Client: The target is an OmpA family protein from Sphingomicrobium.

Target sequence: MIATLMVGAALAAQNVTAANEPVRCADDRIVETPERCLEPDPAPGPYMVFFRWGGSVIDRDGAAILDQVVAVLNSQEVPYRLVLRGFSDRSGPAGVNKRIAQERATLVRAQLAARGVPSGSIILEKAGGEEDPLVETADGVREAQNRRVEILFDRID

Starting nanobody: QVQLQESGGGLVQAGGSLRLSCTTSGLIDLIKLISWFRQAPGEEREFVGAIRGSDGTTDYADSVKGRFTISRDNAKNTFYLQMNSLKTEDTAVYYCAALSPLPEDGGSYYLYWGQGTQVTVSS

Folding the sequences together gives this model.
């Protein structure tokens, strides 16, 4: 009785296998342990706004992304700020590409500010220009996916 | 299309005050945001402050909070940057920028820039 139950209890304490199974939190997150349910959610995003070649204009699709960014920012229980990184493709001179990347990021900042995001919640990082492509290309190549502003949520601790 | 012209720059001693003006052409009600930026020689353009067109809410960079104030005069189509307690570090070309829709494009927004006005703060 006791030795068999002790082996069974050791095998039932190997319901430690069940304790090793992922845990579903009340917010539907799947985590390794119940204690992880008390940790904050991962940061939202990143989000991206894309641009036409040579342009710094936000169209309807870009505006819709910014509306979503603001809605997500306002829904967070913990404070975030937005970090903006402007980029270009490699189709022009590097100095021109750096200037365009800065203009794109400044436009996105203005659009976020017009939507009510305080200036202290928006950080413009040094523009990457063509140096940090989303899609690798040779010099001189146009690539729509590299003409962008990235919007990252940075947790304020 | 929106055209912007800054004025009111000049030479002033540290501790002094200046008021910059940004006069707009076109309908001021279409402007979503007016921002002030500044750029010192050899430095990147720096955000100073902004006023939201929809409700007049203002916001400022930490370096100028409490010293600079943005206001508007709708009758004159003009935005102001009142700069008090000026420091030599405030020496720069100051630009206003307007975020406004392009009427012909329907859904696109442009950031229009003024020509800039020089502010020099001497010790």
């Amino acid at each position: 009785m006791i030795a068999t139950l002790m082996v069974g209890a050791a095998l039932a304490a190997q319901n430690v296998t069940a304790a090793n199974e992922p845990v579903r939190c009340a917010d539907d997150r799947i985590v390794e342990t119940p204690e992880r349910c008390l940790e904050p959610d991962p940061a939202p995003g990143p989000y991206m706004v894309f641009f036409r070649w040579g342009g710094s204009v936000i169209d309807r699709d870009g505006a819709a992304i910014l509306d979503q960014v603001v809605a997500v920012l306002n829904s967070q229980e913990v404070p975030y700020r937005l970090v903006l990184r402007g980029f270009s493709d490699r189709s022009g001179p590097a100095g021109v590409n750096k200037r365009i990347a800065q203009e794109r990021a400044t436009l996105v900042r203005a659009q976020l500010a017009a939507r009510g995001v305080p200036s202290g919640s928006i950080i413009l990082e040094k523009a990457g220009g063509e140096e940090d492509p989303l899609v690798e290309t040779a010099d001189g190549v146009r690539e729509a996916q590299n003409r962008r502003v990235e919007i990252l949520f940075d947790r304020i601790d | 299309q929106v055209q912007l012209q800054e004025s009111g720059g000049g030479l002033v001693q540290a501790g002094g005050s200046l008021r910059l003006s940004c006069t707009t052409s076109g309908l001021i009600d279409l402007i979503k945001l007016i921002s002030w930026f500044r750029q010192a020689p050899g430095e990147e353009r720096e955000f100073v402050g902004a006023i939201r067109g929809s409700d007049g809410t203002t916001d400022y960079a930490d370096s100028v909070k409490g010293r600079f104030t943005i206001s508007r005069d709708n009758a004159k189509n003009t935005f102001y940057l009142q700069m008090n307690s000026l420091k030599t570090e405030d020496t720069a070309v100051y630009y206003c920028a307007a975020l406004s829709p392009l009427p012909e494009d329907g859904g696109s927004y442009y950031l229009y820039w003024g020509q800039g006005t020089q502010v020099t703060v001497s010790s």

Consultant: The structures and binding outcomes here are all predictions, with no affinity measurements behind them.

Client: Numbering each chain sequentially, what happens with the binder's Leu33 to Met in CDR1 and Ser108 to Leu in CDR3?

Consultant: Predicted affinity is much lower. Leu33 rests against the target's helical Ala110, Ala113 and Ala114, while Ser108 only grazes its Val57, Ile58 and Asp59. The variant has no reliable pose, and either substitution could be responsible. The starting design remains the template, the best so far.

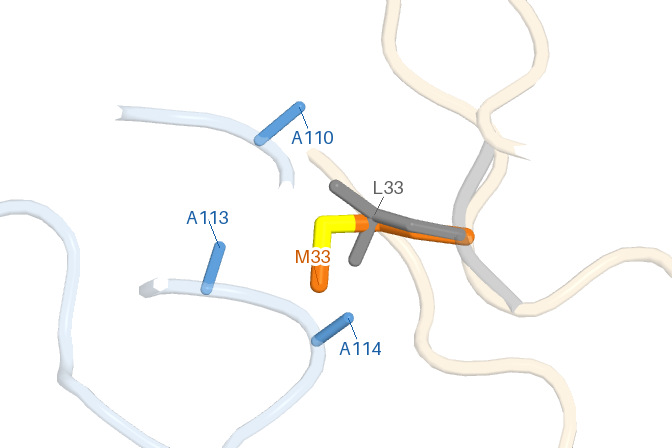
Leu33 to Met overlaid on the template's pose, with the old side chain gray, the new one orange, and target Ala110, Ala113 and Ala114 blue. Each close-up shows one of several predicted models, with close polar atoms joined by dashes; the text goes by what most predictions agree on, which may be fewer bonds.

Client: What about Ile34 to Leu, also in CDR1?

Consultant: That is expected to help, and Leu34 joins the template. Neither side chain keeps steady contact with the target, so the interface doesn't explain the gain. Leucine may sit better within the nanobody.

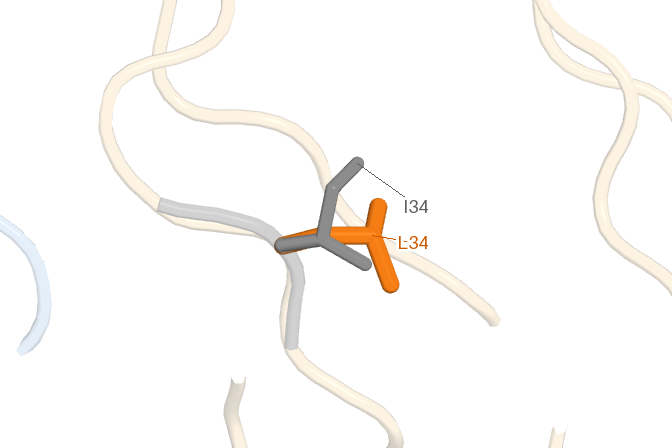
Ile34 to Leu, with no target residue near enough to show.

Client: And Arg52 to Tyr in CDR2?

Consultant: It is expected to hurt badly, so Arg52 stays. The arginine lies against target Ala114, whereas tyrosine yields no dependable pose. A rigid ring may be unable to follow the path of that long, flexible side chain.

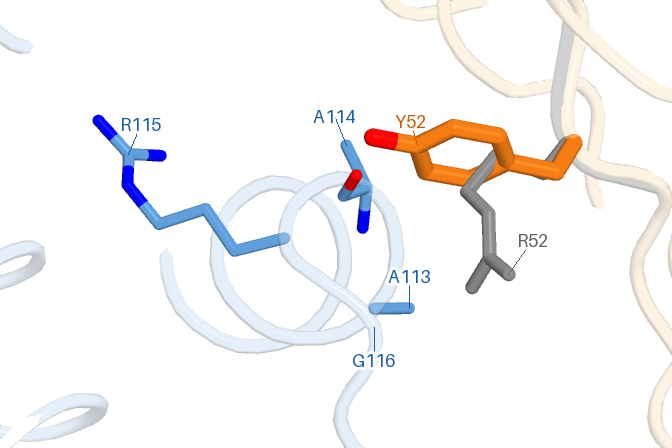
Arg52 to Tyr overlaid on the template's pose, beside target Ala113, Ala114, Arg115 and Gly116.

Client: How does Gly107 to Tyr in CDR3 fare?

Consultant: Predicted affinity is higher, and the template takes Tyr107. Glycine only brushes the target's Ile58, Asp59 and Arg60, but tyrosine packs against that arginine. Having a side chain to meet Arg60 probably supplies the benefit.

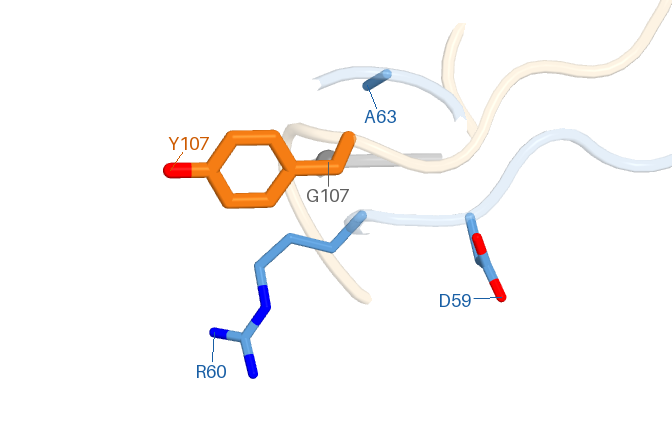
Gly107 to Tyr near target Asp59, Arg60 and Ala63.

Client: What does Tyr109 to Phe do in the same loop?

Consultant: It lowers predicted affinity sharply, so the template keeps tyrosine. Both residues make a backbone-to-backbone hydrogen bond with target Ile58 and lean on target Gln111. Only a hydroxyl is removed, and the unchanged contacts leave the drop unexplained.

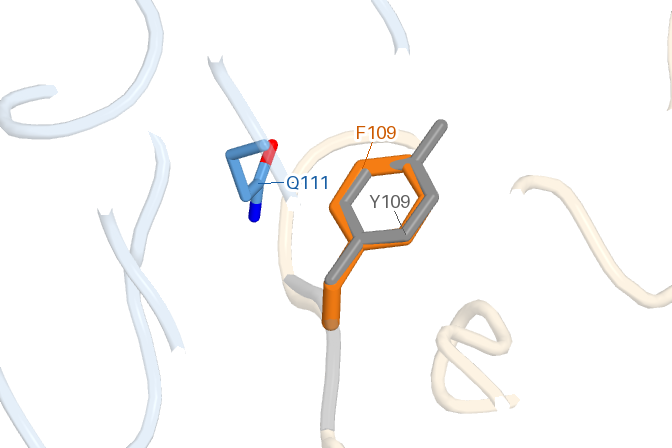
Tyr109 to Phe beside target Gln111.

Client: Suppose the substitution is Arg52 to Ala?

Consultant: Predicted affinity falls steeply, and arginine is retained. In the current template it hydrogen bonds to the backbone of target Ala113 as well as touching Ala114. With alanine, no convincing pose emerges. Taken with the tyrosine variant, this suggests the site needs arginine's reach and hydrogen bond donors.

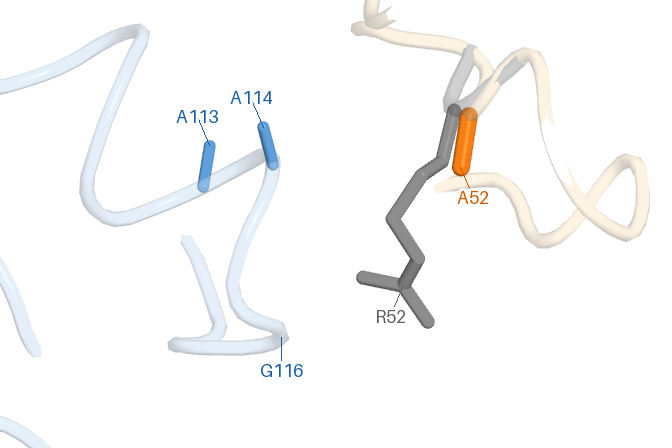
Arg52 to Ala near target Ala113, Ala114 and Gly116.

Client: What about the binder's Asp59 to Leu, in CDR2?

Consultant: That is expected to hurt a great deal, and it is dropped. The aspartate sits against target Pro118 and Ser119, hydrogen bonding to both the backbone and side chain of the serine. Leucine's side chain cannot form such bonds, which may be why the variant has no trustworthy pose.

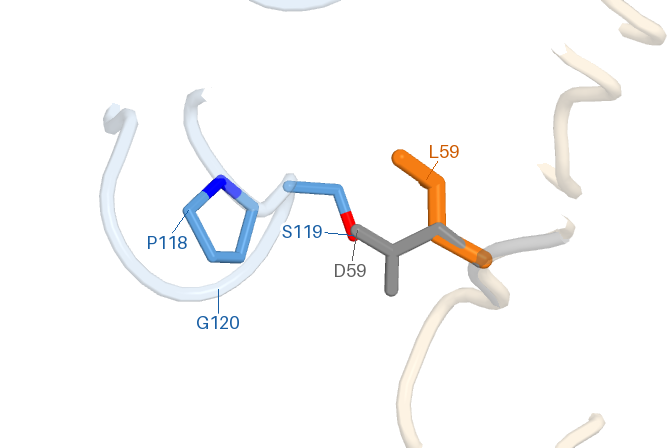
Asp59 to Leu overlaid on the template's pose, by target Pro118, Ser119 and Gly120.

Client: And Tyr109 to Ile together with Leu111 to Arg, both in CDR3?

Consultant: Predicted affinity is far lower, and neither is kept. Tyr109 meets target Ile58 and Gln111, while Leu111 covers the target's helical Thr106 and Leu107. The variant cannot be placed with confidence. Losing the ring or pressing a charge onto a largely nonpolar patch could each be costly.

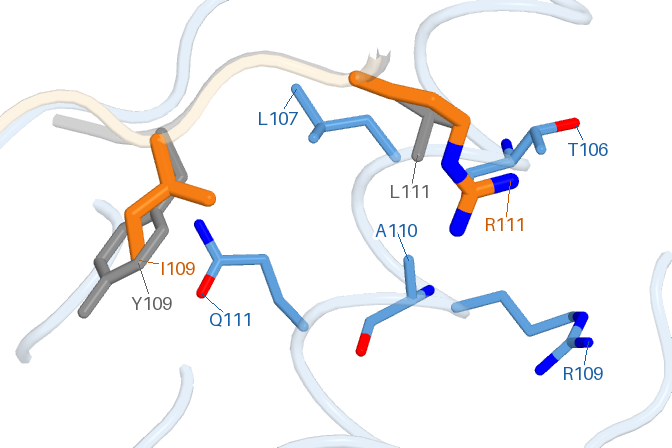
Leu111 to Arg and Tyr109 to Ile overlaid on the template's pose, near target Thr106, Leu107, Arg109, Ala110 and Gln111.

Client: How about Tyr110 to Arg, between those positions?

Consultant: This one is expected to help, so Arg110 enters the template. Old and new side chains alike only skim the target's Ser56, Val57 and Leu107, so the contacts offer no clear reason. A flexible, charged residue may suit a spot with so little packing.

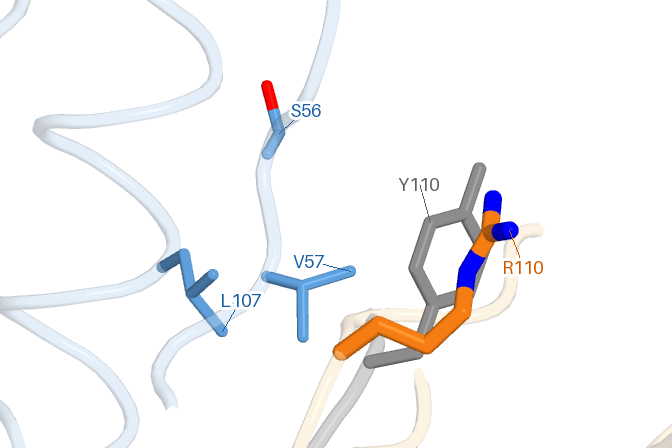
Tyr110 to Arg near target Ser56, Val57 and Leu107.

Client: What comes of Tyr107 to Met with Leu111 to Ile?

Consultant: Predicted affinity is about the same, and the template stands. Methionine takes over tyrosine's contact with target Arg60, and isoleucine covers target Thr106 and Leu107 as leucine does. Both positions seem to allow some change of shape, though opposing effects could cancel.

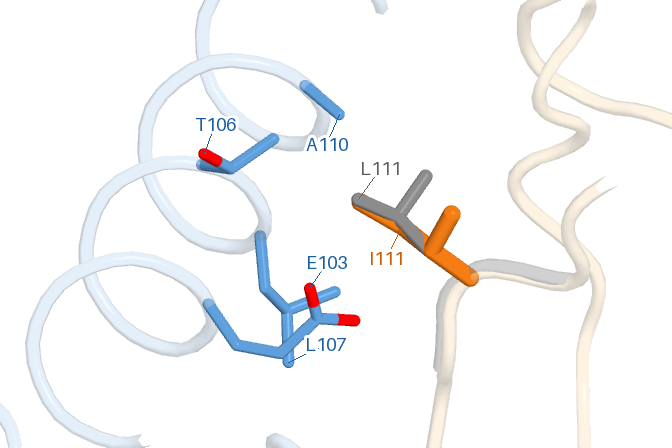
Leu111 to Ile beside target Glu103, Thr106, Leu107 and Ala110.

Client: And Leu33 to Phe?

Consultant: Expect it to hurt severely; Leu33 stays. Leucine fits against target Ala110, Ala113 and Ala114, but phenylalanine gives no reliable pose. Such small residues let the binder come close to the helix, perhaps leaving too little room for a ring.

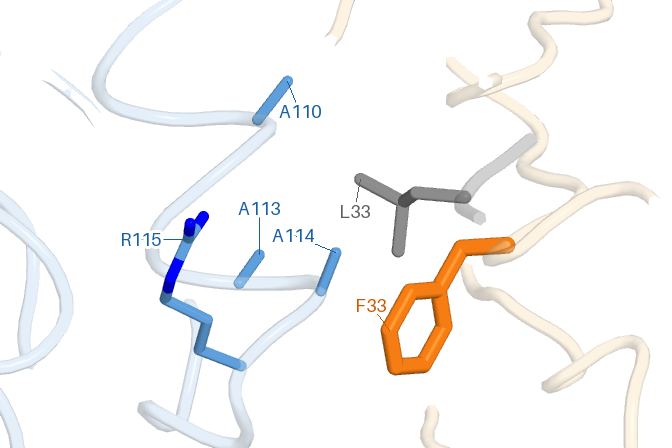
Leu33 to Phe near target Ala110, Ala113, Ala114 and Arg115.

Client: What is the prediction for Leu102 to Tyr in CDR3?

Consultant: Affinity is predicted to be lower, so leucine is kept. It scarcely reaches target Val57, whereas tyrosine packs against it, and the binder's Asp59 regains contact with target Pro118. These additions don't explain the loss, and they show that more contact need not mean a better design.

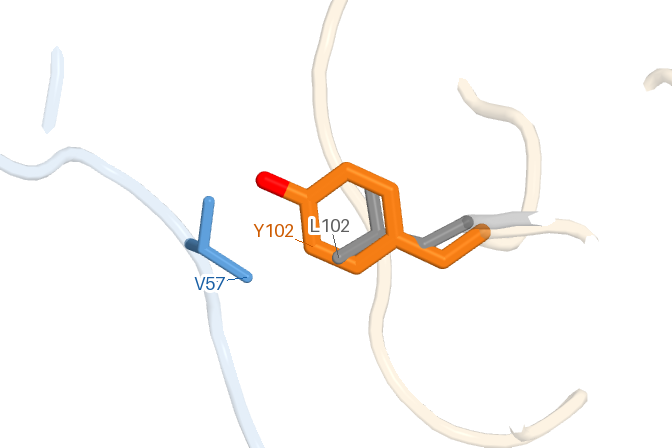
Leu102 to Tyr beside target Val57.

Client: What about Leu33 to Ile plus Tyr107 to Thr?

Consultant: The pair is expected to hurt greatly and is set aside. In the template, Leu33 lies on the target's alanine patch and Tyr107 on its Arg60; the variant has no credible pose. Both new residues branch close to the backbone, which could disturb either fit, but their effects cannot be separated.

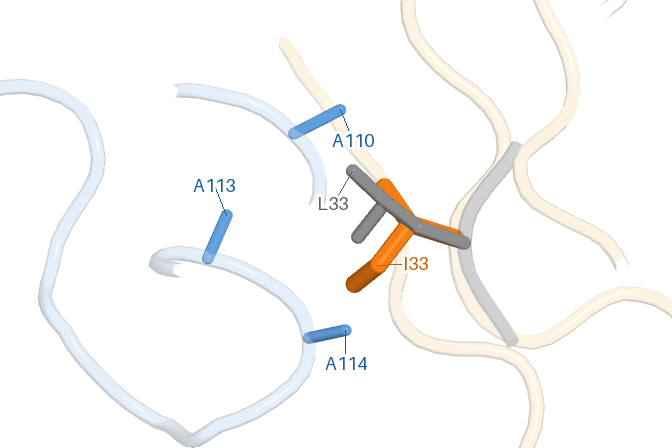
Leu33 to Ile near target Ala110, Ala113 and Ala114.

Client: And Tyr107 to Asp with Tyr109 to Phe?

Consultant: Predicted affinity is higher, and both go into the template. Asp107 still touches target Arg60 and adds a salt bridge to it. Phe109 keeps the backbone bond to target Ile58 but loses contact with target Gln111. Since Tyr109 to Phe alone is expected to hurt in an earlier template, the charge pairing is the likelier source of the gain, although no variant isolates Asp107.

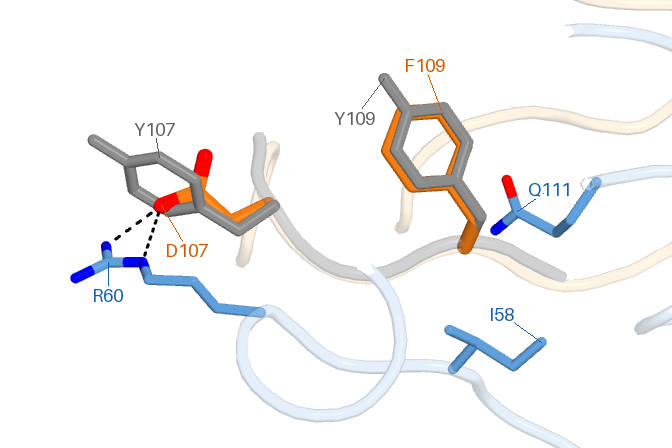
Tyr107 to Asp and Tyr109 to Phe with target Ile58, Arg60 and Gln111.

Client: How do the binder's Asp59 to Ser and Phe109 to Leu fare together?

Consultant: They bring much lower predicted affinity, so neither carries forward. Asp59 hydrogen bonds to target Ser119, and the backbone of Phe109 to target Ile58, but the variant has no dependable pose. Serine may be too short to replace aspartate, or the ring may help hold CDR3 in shape.

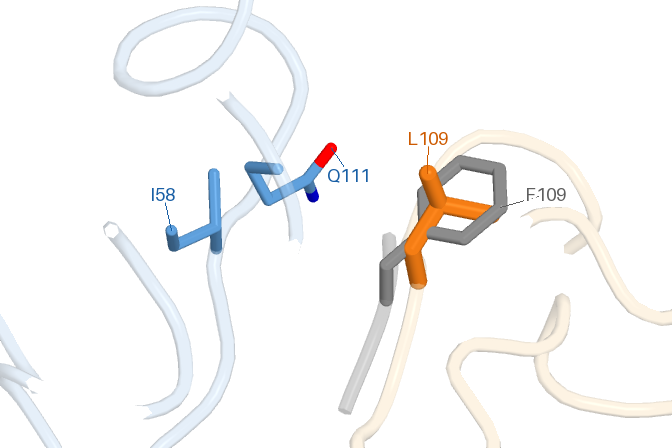
Phe109 to Leu overlaid on the template's pose, near target Ile58 and Gln111.

Client: What about Leu111 to Gln by itself?

Consultant: It is expected to hurt considerably, and Leu111 remains. Leucine's packing on target Thr106 and Leu107 gives way to an uncertain pose. With isoleucine tolerated in one pairing and arginine disfavored in another, the inference is that this patch prefers a nonpolar partner.

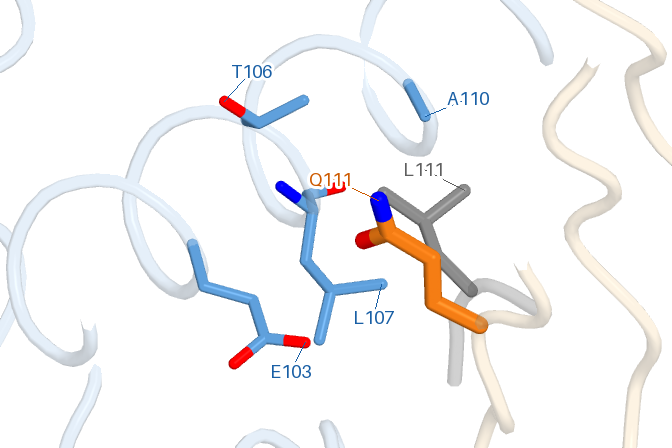
Leu111 to Gln overlaid on the template's pose, beside target Glu103, Thr106, Leu107 and Ala110.

Client: And Gly53 to Met in CDR2?

Consultant: Predicted affinity hardly moves, so the template keeps glycine. Neither residue has lasting contact with the target. The backbone of the binder's Tyr60 picks up a hydrogen bond to target Ser119, without evident benefit.

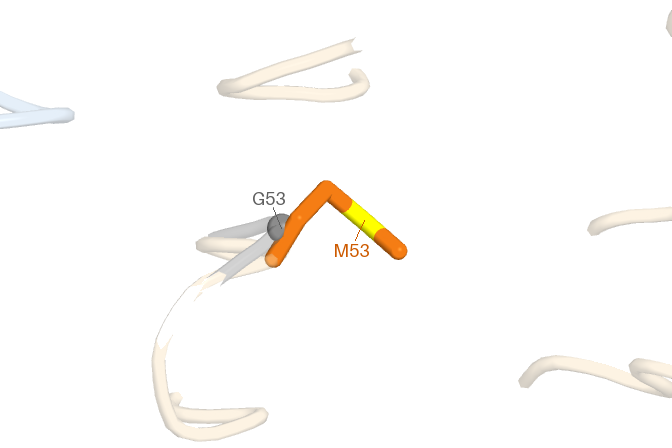
Gly53 to Met, with no target residue close enough to draw.

Client: What happens with Ile28 to Thr in CDR1 and Arg110 to Lys?

Consultant: They are expected to make no real difference, and the template is unchanged. Position 28 has no steady target contact either way. Lysine keeps arginine's positive charge and its glancing touch on target Ser56, Val57 and Leu107. The bond between binder Tyr60 and target Ser119 appears here too.

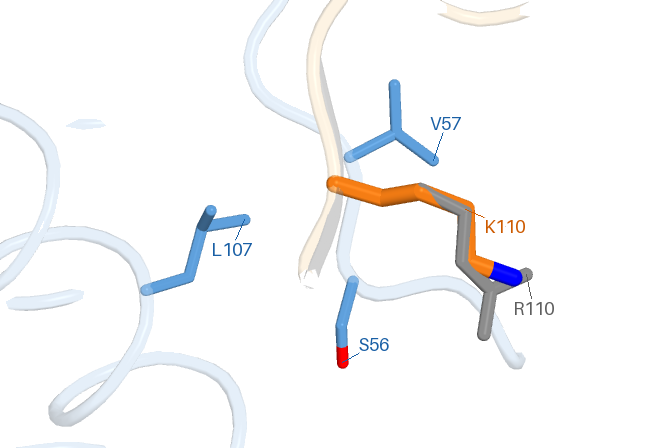
Arg110 to Lys near target Ser56, Val57 and Leu107.

Client: Which design comes out best overall?

Consultant: The one carrying Ile34 to Leu, Gly107 to Asp, Tyr109 to Phe and Tyr110 to Arg. Its predicted affinity is far higher than the starting design's, and its interface is modelled with confidence.

Final sequence: QVQLQESGGGLVQAGGSLRLSCTTSGLIDLIKLLSWFRQAPGEEREFVGAIRGSDGTTDYADSVKGRFTISRDNAKNTFYLQMNSLKTEDTAVYYCAALSPLPEDGDSFRLYWGQGTQVTVSS

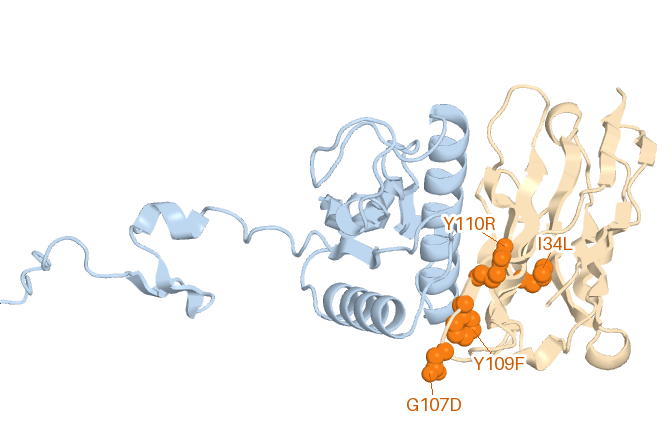
The final complex, with the target pale blue, the binder pale orange and side chains that differ from the start as orange spheres.

Client: So what does this target want from a binder?

Consultant: The predictions favor close, mostly nonpolar packing along the target's helix from Thr106 to Ala114. Binder position 33 suits leucine against the alanines, and position 111 suits leucine, or perhaps isoleucine, against Thr106 and Leu107. The binder's Leu99 meets target Ala110 and Gln111, its framework Phe37 and Trp113 meet Thr106, and its Phe47 meets Arg109 and Ser119, though no variant tests these.

Around that core, they favor polar partners: binder Arg52 for the backbone of target Ala113, binder Asp59 for target Ser119, and probably binder Asp107 for target Arg60. Binder position 109, whose backbone bonds to target Ile58, appears to need an aromatic ring, with phenylalanine favored only alongside Asp107. Away from the main contacts, leucine is preferred at binder position 34 and a basic residue at 110.

On the binder, the predictions argue against a ring at 33 or 102, a polar side chain at 111, and giving up Arg52 or Asp59.